Shaping a minibinder against a UPF0251 protein

The surface this binder covers, on the UPF0251 protein H6Q73_3281 from Bacillota, is part helix and part loop. It mixes nonpolar and aromatic side chains with a few charged ones. The binder has 64 residues and meets it with an opening loop and two helices.

Target sequence: MGRPHKERRIEQLPTITNFKPAGIPMRNLDEIVLALEEMEAMRLADIEQLDQGAAAEKMSISRPTFHRLINKAHQKVATALWQGKALTIEGGSYRIDHPHKNEMRHFVCRECDNEWEVPHGNGQSGRDMQCPKCKSDEVMRQRL

Starting binder: QDYDYNKPWEVPPGNEGMRKIVLTILRKIYRKQIKEGKDEEETLAVLRRIAKSFGITFEEIVSQ

The two are predicted to dock like this:
Amino acid sequence: MGRPHKERRIEQLPTITNFKPAGIPMRNLDEIVLALEEMEAMRLADIEQLDQGAAAEKMSISRPTFHRLINKAHQKVATALWQGKALTIEGGSYRIDHPHKNEMRHFVCRECDNEWEVPHGNGQSGRDMQCPKCKSDEVMRQRL
Amino acid sequence: QDYDYNKPWEVPPGNEGMRKIVLTILRKIYRKQIKEGKDEEETLAVLRRIAKSFGITFEEIVSQ
């Protein structure tokens, strides 16, 4: 049994992961799911306007693979727009590549799920840190 | 349930990324319809309803 393709490199994650027609409750909508790599392909091709060779290189995939990926992504979005379906961005096989290699300490609140970052050496100990939103001491450091 | 062309999309303000993606797709649809001999005015009328929700203009769809 062969191994799956190499994980696709994603430089940025989307901030908004759901889109839907106005005036129709979510329970009355069919849903089309976009993978994170499909969204990244559209970011590189449509937002950054890179040619497909350059975009494929940034994602660590072949140009033919990128071509199939972007076409699938565009078909999904067009279908949702034309048929009035919701779009949800989820899942996929990827690795995240952050352009800053300096350590940023990433924290999550276990009580309210708030997330924040502080630079290394800002003087605040993680053991004494409280959630800036709800002031809970249920704070955990995440390694990104 | 049939699609209602008069119900615009819920688009959070300032989502420029999704706007650019949608613009790319509308341009592709427009060009394909025109290449296939479809009437330009009818094509744009359909596309404008979608575009309105994303703050996309007719000029943006036809230019590139």

All structures and binding changes here are computed, with nothing measured at the bench. Each trial mutates the parent sequence, meaning the best binder so far, and is compared with it.

Problem: Is the interaction with the target likely to be reinforced by Q1→T/P8→M?

Solution: No, it is predicted to stay as it is. Binder position 1 has no steady contact either way. Position 8 hydrogen bonds to target A22 backbone to backbone, a link that survives the change of side chain.

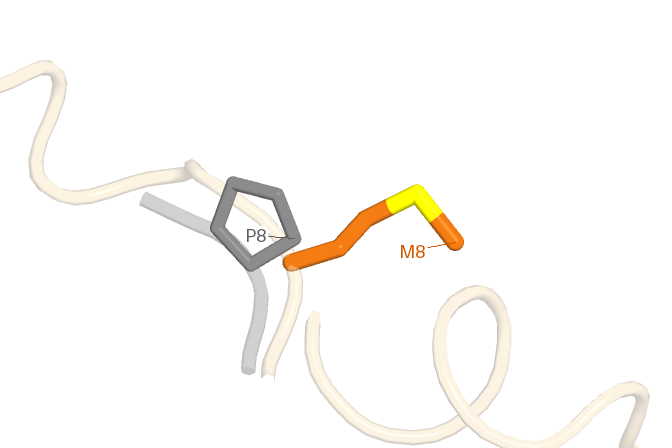
P8→M, with no target residue near enough to draw; close-ups show the old side chain in gray, the new in orange and target residues in blue. Dashes in these pictures mark polar contacts in a single prediction; the description keeps to bonds found in a majority of the models.

Problem: Does the M18→R variant bind less or more avidly than the parent sequence?

Solution: Less avidly, by prediction. Binder M18 rests against target F19, and with arginine the complex cannot be modelled reliably. A charged group is probably a poor substitute for methionine's flexible, nonpolar chain here.

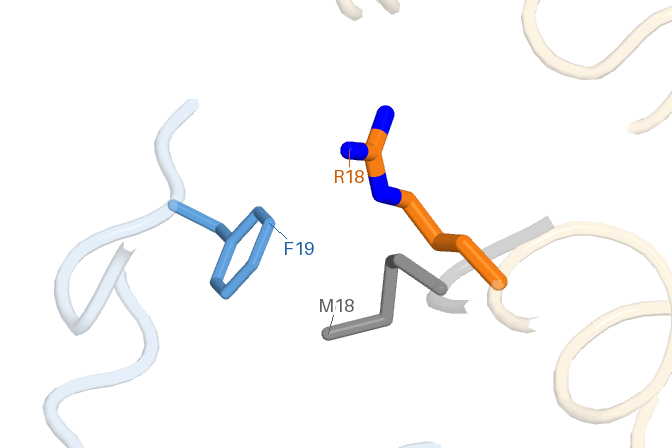
M18→R beside target F19.

Problem: Suppose I25→S were present. Would the binder become a poorer one?

Solution: Yes, a poorer one is predicted. Binder I25 lies against target H74, V77 and A78, while the serine variant finds no convincing placement. Small, polar serine probably leaves that patch poorly covered.

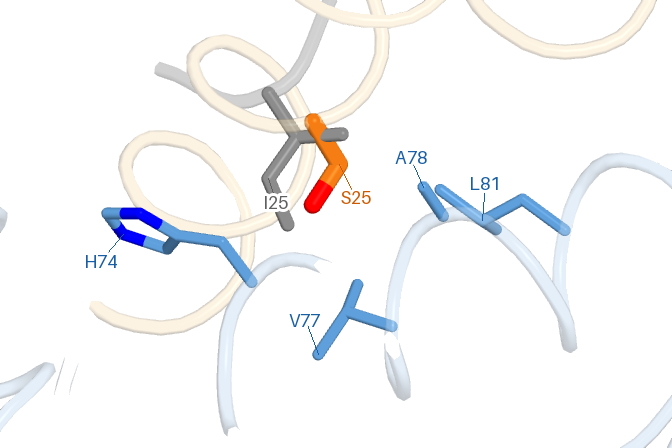
I25→S beside target H74, V77, A78 and L81.

Problem: Is Y5→M/M18→K likely to strengthen the interaction?

Solution: No, it is predicted to be badly undermined. Binder Y5 has no steady contact to lose, whereas M18 touches target F19. The variant has no reliable pose. A charge at position 18 is again suspect, though the two mutations cannot be separated.

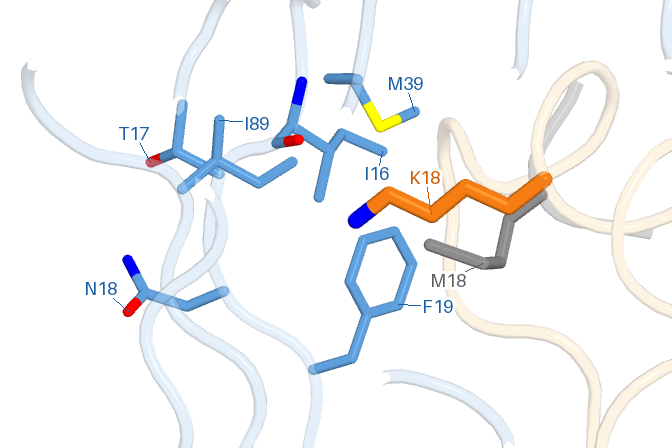
M18→K, laid onto the parent's pose, near target I16, F19, M39 and I89.

Problem: Does I21→A reduce the binder's affinity?

Solution: Yes, predicted affinity falls. Binder I21 spans a nonpolar cluster of target M39, M42 and I47. The variant cannot be placed with confidence, plausibly because alanine's lone methyl group is too short to bridge them.

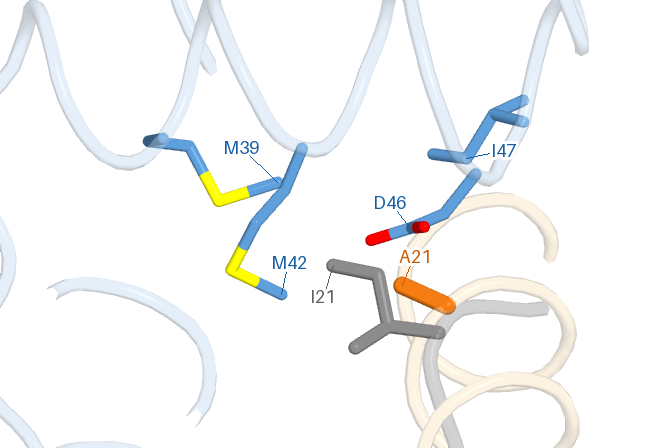
I21→A beside target M39, M42, D46 and I47.

Problem: Is the interaction likely to be reinforced by E10→I/I25→S?

Solution: No, it is predicted to be about unchanged. Binder I10 gives up glutamate's salt bridge to target K20, keeps the backbone hydrogen bond and packing, and also reaches target E115. Binder S25 only grazes its patch, and K28 loses its hydrogen bond to target H74.

Meanwhile binder Y3, Y5 and P8 gain contacts with target P21, W82 and A22, respectively. Since I25→S alone hurts, E10→I appears to compensate, perhaps through these loop contacts.

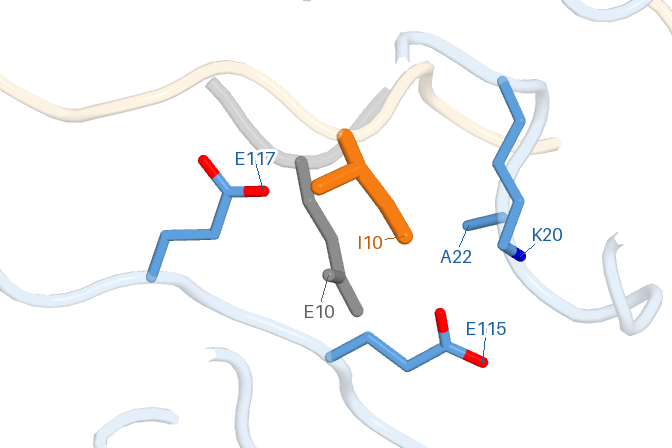
E10→I, with the old binder laid onto the new pose, near target K20, A22, E115 and E117.

Problem: Does the E10→A/I21→H variant bind less or more avidly?

Solution: Far less avidly, in the prediction, and no dependable pose emerges. Alanine cannot form the salt bridge to target K20, and histidine brings a polar ring to the nonpolar cluster that binder I21 covers. Either or both could be responsible.

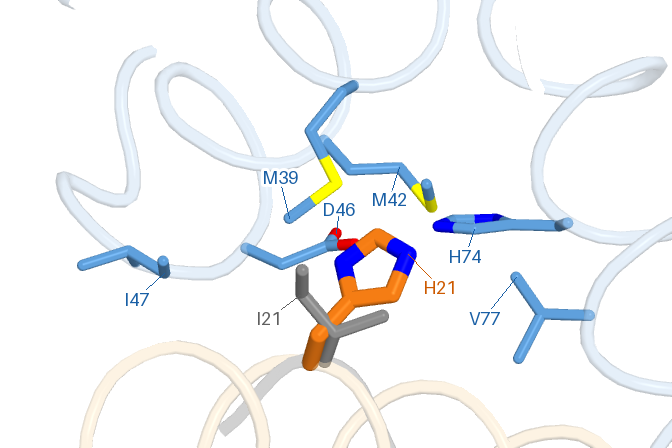
I21→H, laid onto the parent's pose, near target M39, M42, D46 and I47.

Problem: Suppose the binder carried T24→S. Would it bind more poorly?

Solution: No, it is expected to be about as good. Serine keeps threonine's hydroxyl, still touches target D46 and adds a hydrogen bond to it. Binder K28 gains one to target N71. Possibly offsetting this, binder P8 loses its backbone bond to target A22, and binder I21 leaves target M39. The starting binder remains the parent sequence.

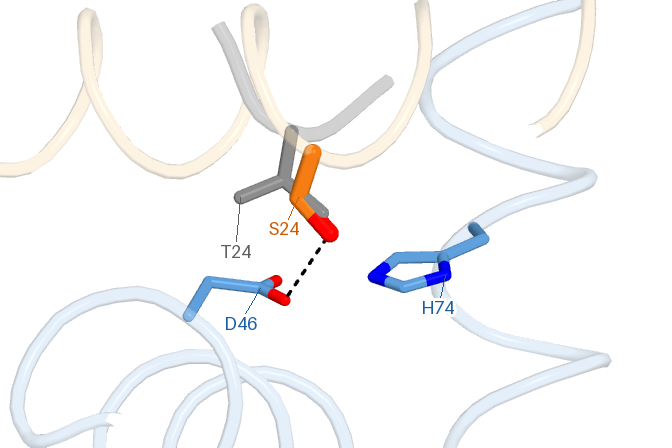
T24→S beside target D46 and H74.

Problem: Does I25→V reduce affinity for the target?

Solution: No, it raises predicted affinity greatly. Valine touches the same target residues, H74, V77 and A78, while binder I21, I29 and L47 gain contacts with target D46, A78 and W82, respectively. One carbon smaller than isoleucine but, unlike serine, still nonpolar, valine may let both helices settle more snugly. This becomes the parent sequence.

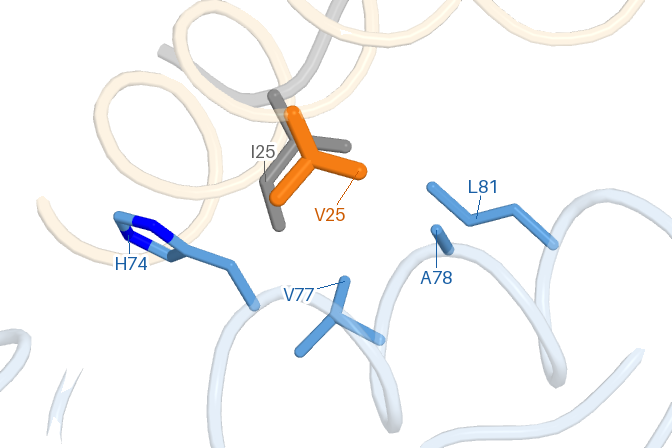
I25→V beside target H74, V77, A78 and L81.

Problem: Is E10→D/L26→R likely to reinforce the interaction?

Solution: No, it is predicted to weaken it severely, leaving no trustworthy pose. The shorter aspartate may reach target K20 less well. Binder L26 only brushes target L81, but arginine could put a charge near that nonpolar surface or disturb the binder's own fold. Neither mutation is tested alone.

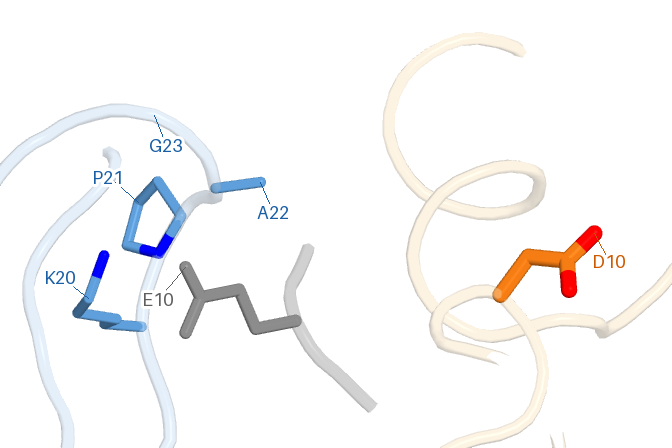
E10→D, laid onto the parent's pose, near target K20, P21, A22 and G23.

Problem: Does the V25→W/Q33→W variant bind less or more avidly than the parent sequence?

Solution: Much less avidly, as modelled, with no reliable placement. Tryptophan is probably too bulky for the spot binder V25 occupies against target H74, V77 and A78. Replacing binder Q33, which skims target W82, may also contribute.

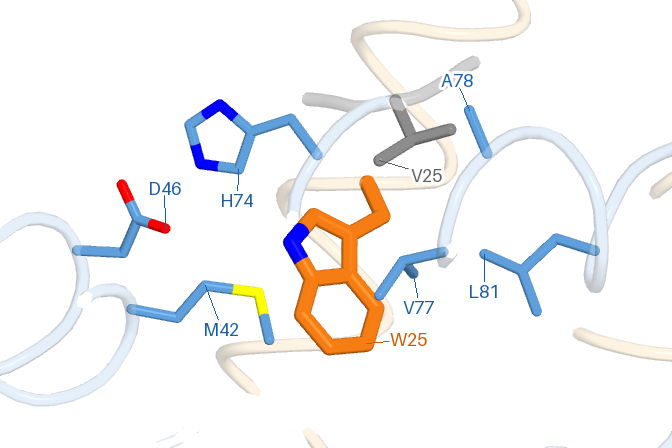
V25→W near target M42, D46, H74, V77, A78 and L81.

Problem: Suppose D4→A/V46→R were present. Would this be a poorer binder?

Solution: No, a better one is predicted. Binder A4 sits against target G84, where aspartate has no steady contact. Binder R46 keeps valine's contact with target W82 and adds a hydrogen bond to its backbone, as suits a long chain with a polar tip.

Binder Y5 and I50 also gain contacts with target Q83 and W82, while binder Y3 leaves target G84. The credit cannot be divided, and both mutations join the parent sequence.

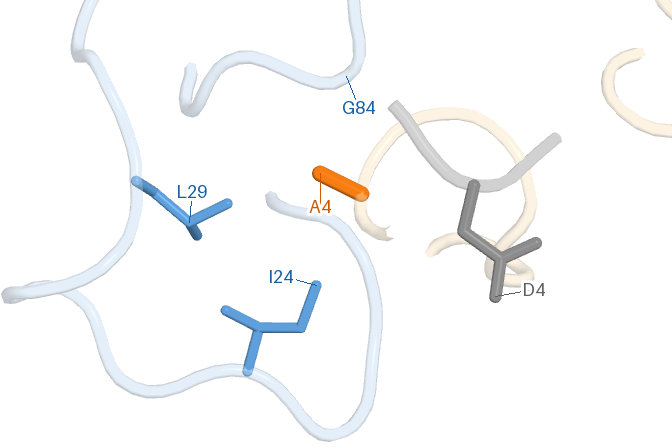
D4→A, with the old binder laid onto the new pose, near target I24, L29 and G84.

Problem: Does P12→Q/T43→S reduce the binder's affinity?

Solution: No, computed affinity rises. Binder position 12 loses its contact with target I16, and S43 touches target W82 just as threonine does. The contacts do not explain the gain. Both mutations are carried forward.

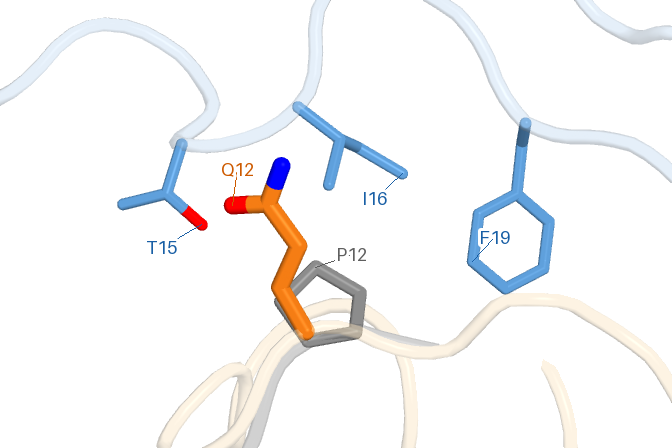
P12→Q near target T15, I16 and F19.

Problem: Is the interaction likely to be reinforced by Q12→P?

Solution: No, it is predicted to stay about level, although proline restores the contact with target I16. This suggests that the contact matters little and that T43→S supplies most of the previous gain. The parent sequence keeps Q12.

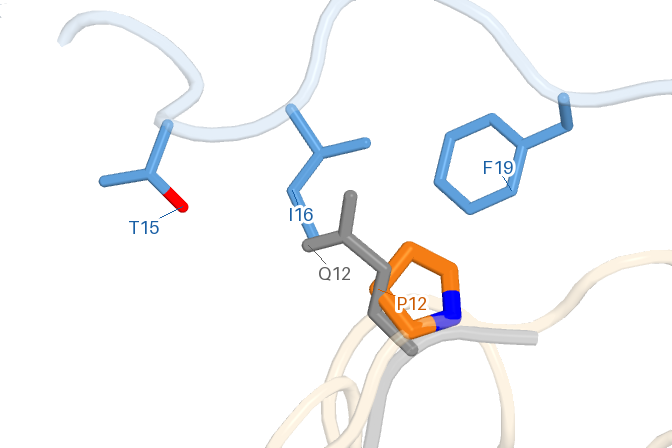
Q12→P near target T15, I16 and F19.

Problem: Does the A4→E/L47→F variant bind less or more avidly?

Solution: Far less avidly, by prediction. Binder E4 loses alanine's contact with target G84. Binder F47 still touches target W82, but S43 no longer does. Glutamate may suit the loop poorly, or the larger ring may crowd the packing around the tryptophan; this trial cannot say which.

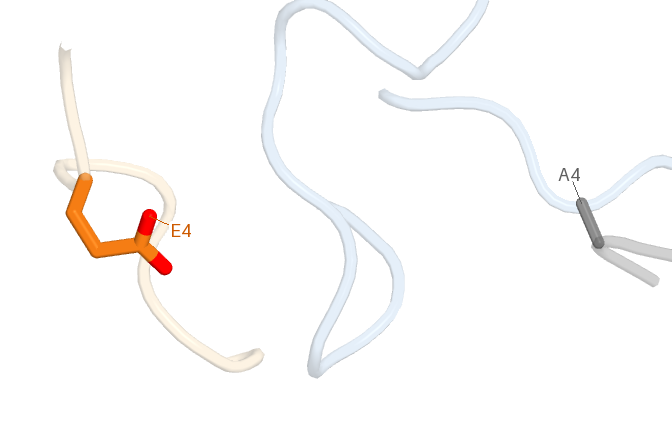
A4→E, with the old binder laid onto the new pose and no target residue near enough to draw.

Problem: Suppose Q33→I were present. Would binding be poorer?

Solution: No, it is expected to be about as good as before. Isoleucine rests on target W82, which glutamine hardly reaches, while binder K20 loses its contact with target I47. The changes may cancel, and the parent sequence stands.

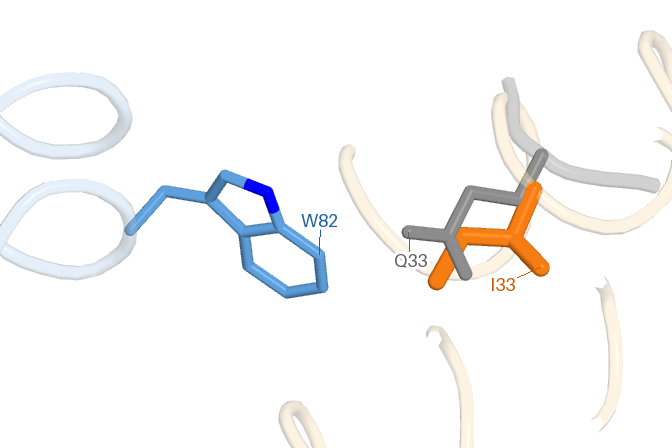
Q33→I beside target W82.

The best design overall carries D4→A/P12→Q/I25→V/T43→S/V46→R. Its interface is modelled with confidence, and it is predicted to bind far better than the start.

Final binder: QDYAYNKPWEVQPGNEGMRKIVLTVLRKIYRKQIKEGKDEEESLARLRRIAKSFGITFEEIVSQ

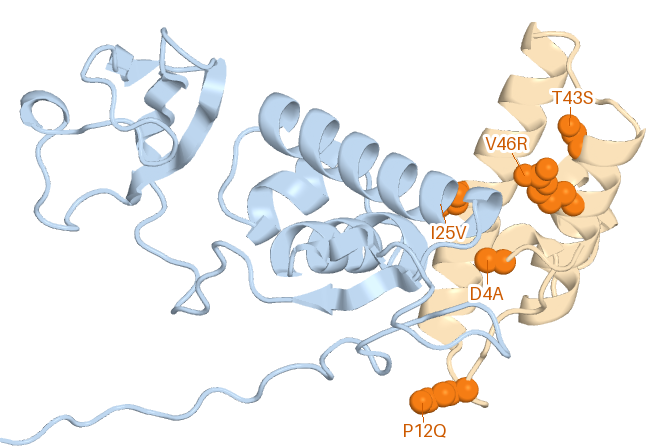
The final complex, with the target pale blue, the binder pale orange and side chains that differ from the start as orange spheres.

The predictions favor a well-fitted nonpolar face on the binder's first helix: methionine at 18 against target F19, isoleucine at 21 across target M39, M42 and I47, and compact valine at 25 against target H74, V77 and A78. On the second helix, they favor small S43, hydrogen-bonding R46 and aliphatic L47 and I50 around target W82. In the best design's loop, A4 meets target G84, E10 pairs with target K20, and W9, never varied, lies across target F19, P21 and L81.

The predictions argue against a positive charge at binder position 18, alanine at 21 and serine alone at 25. From paired mutations only, they also caution against histidine at 21, bulky rings at 25 or 47, arginine at 26 and an acidic side chain at 4.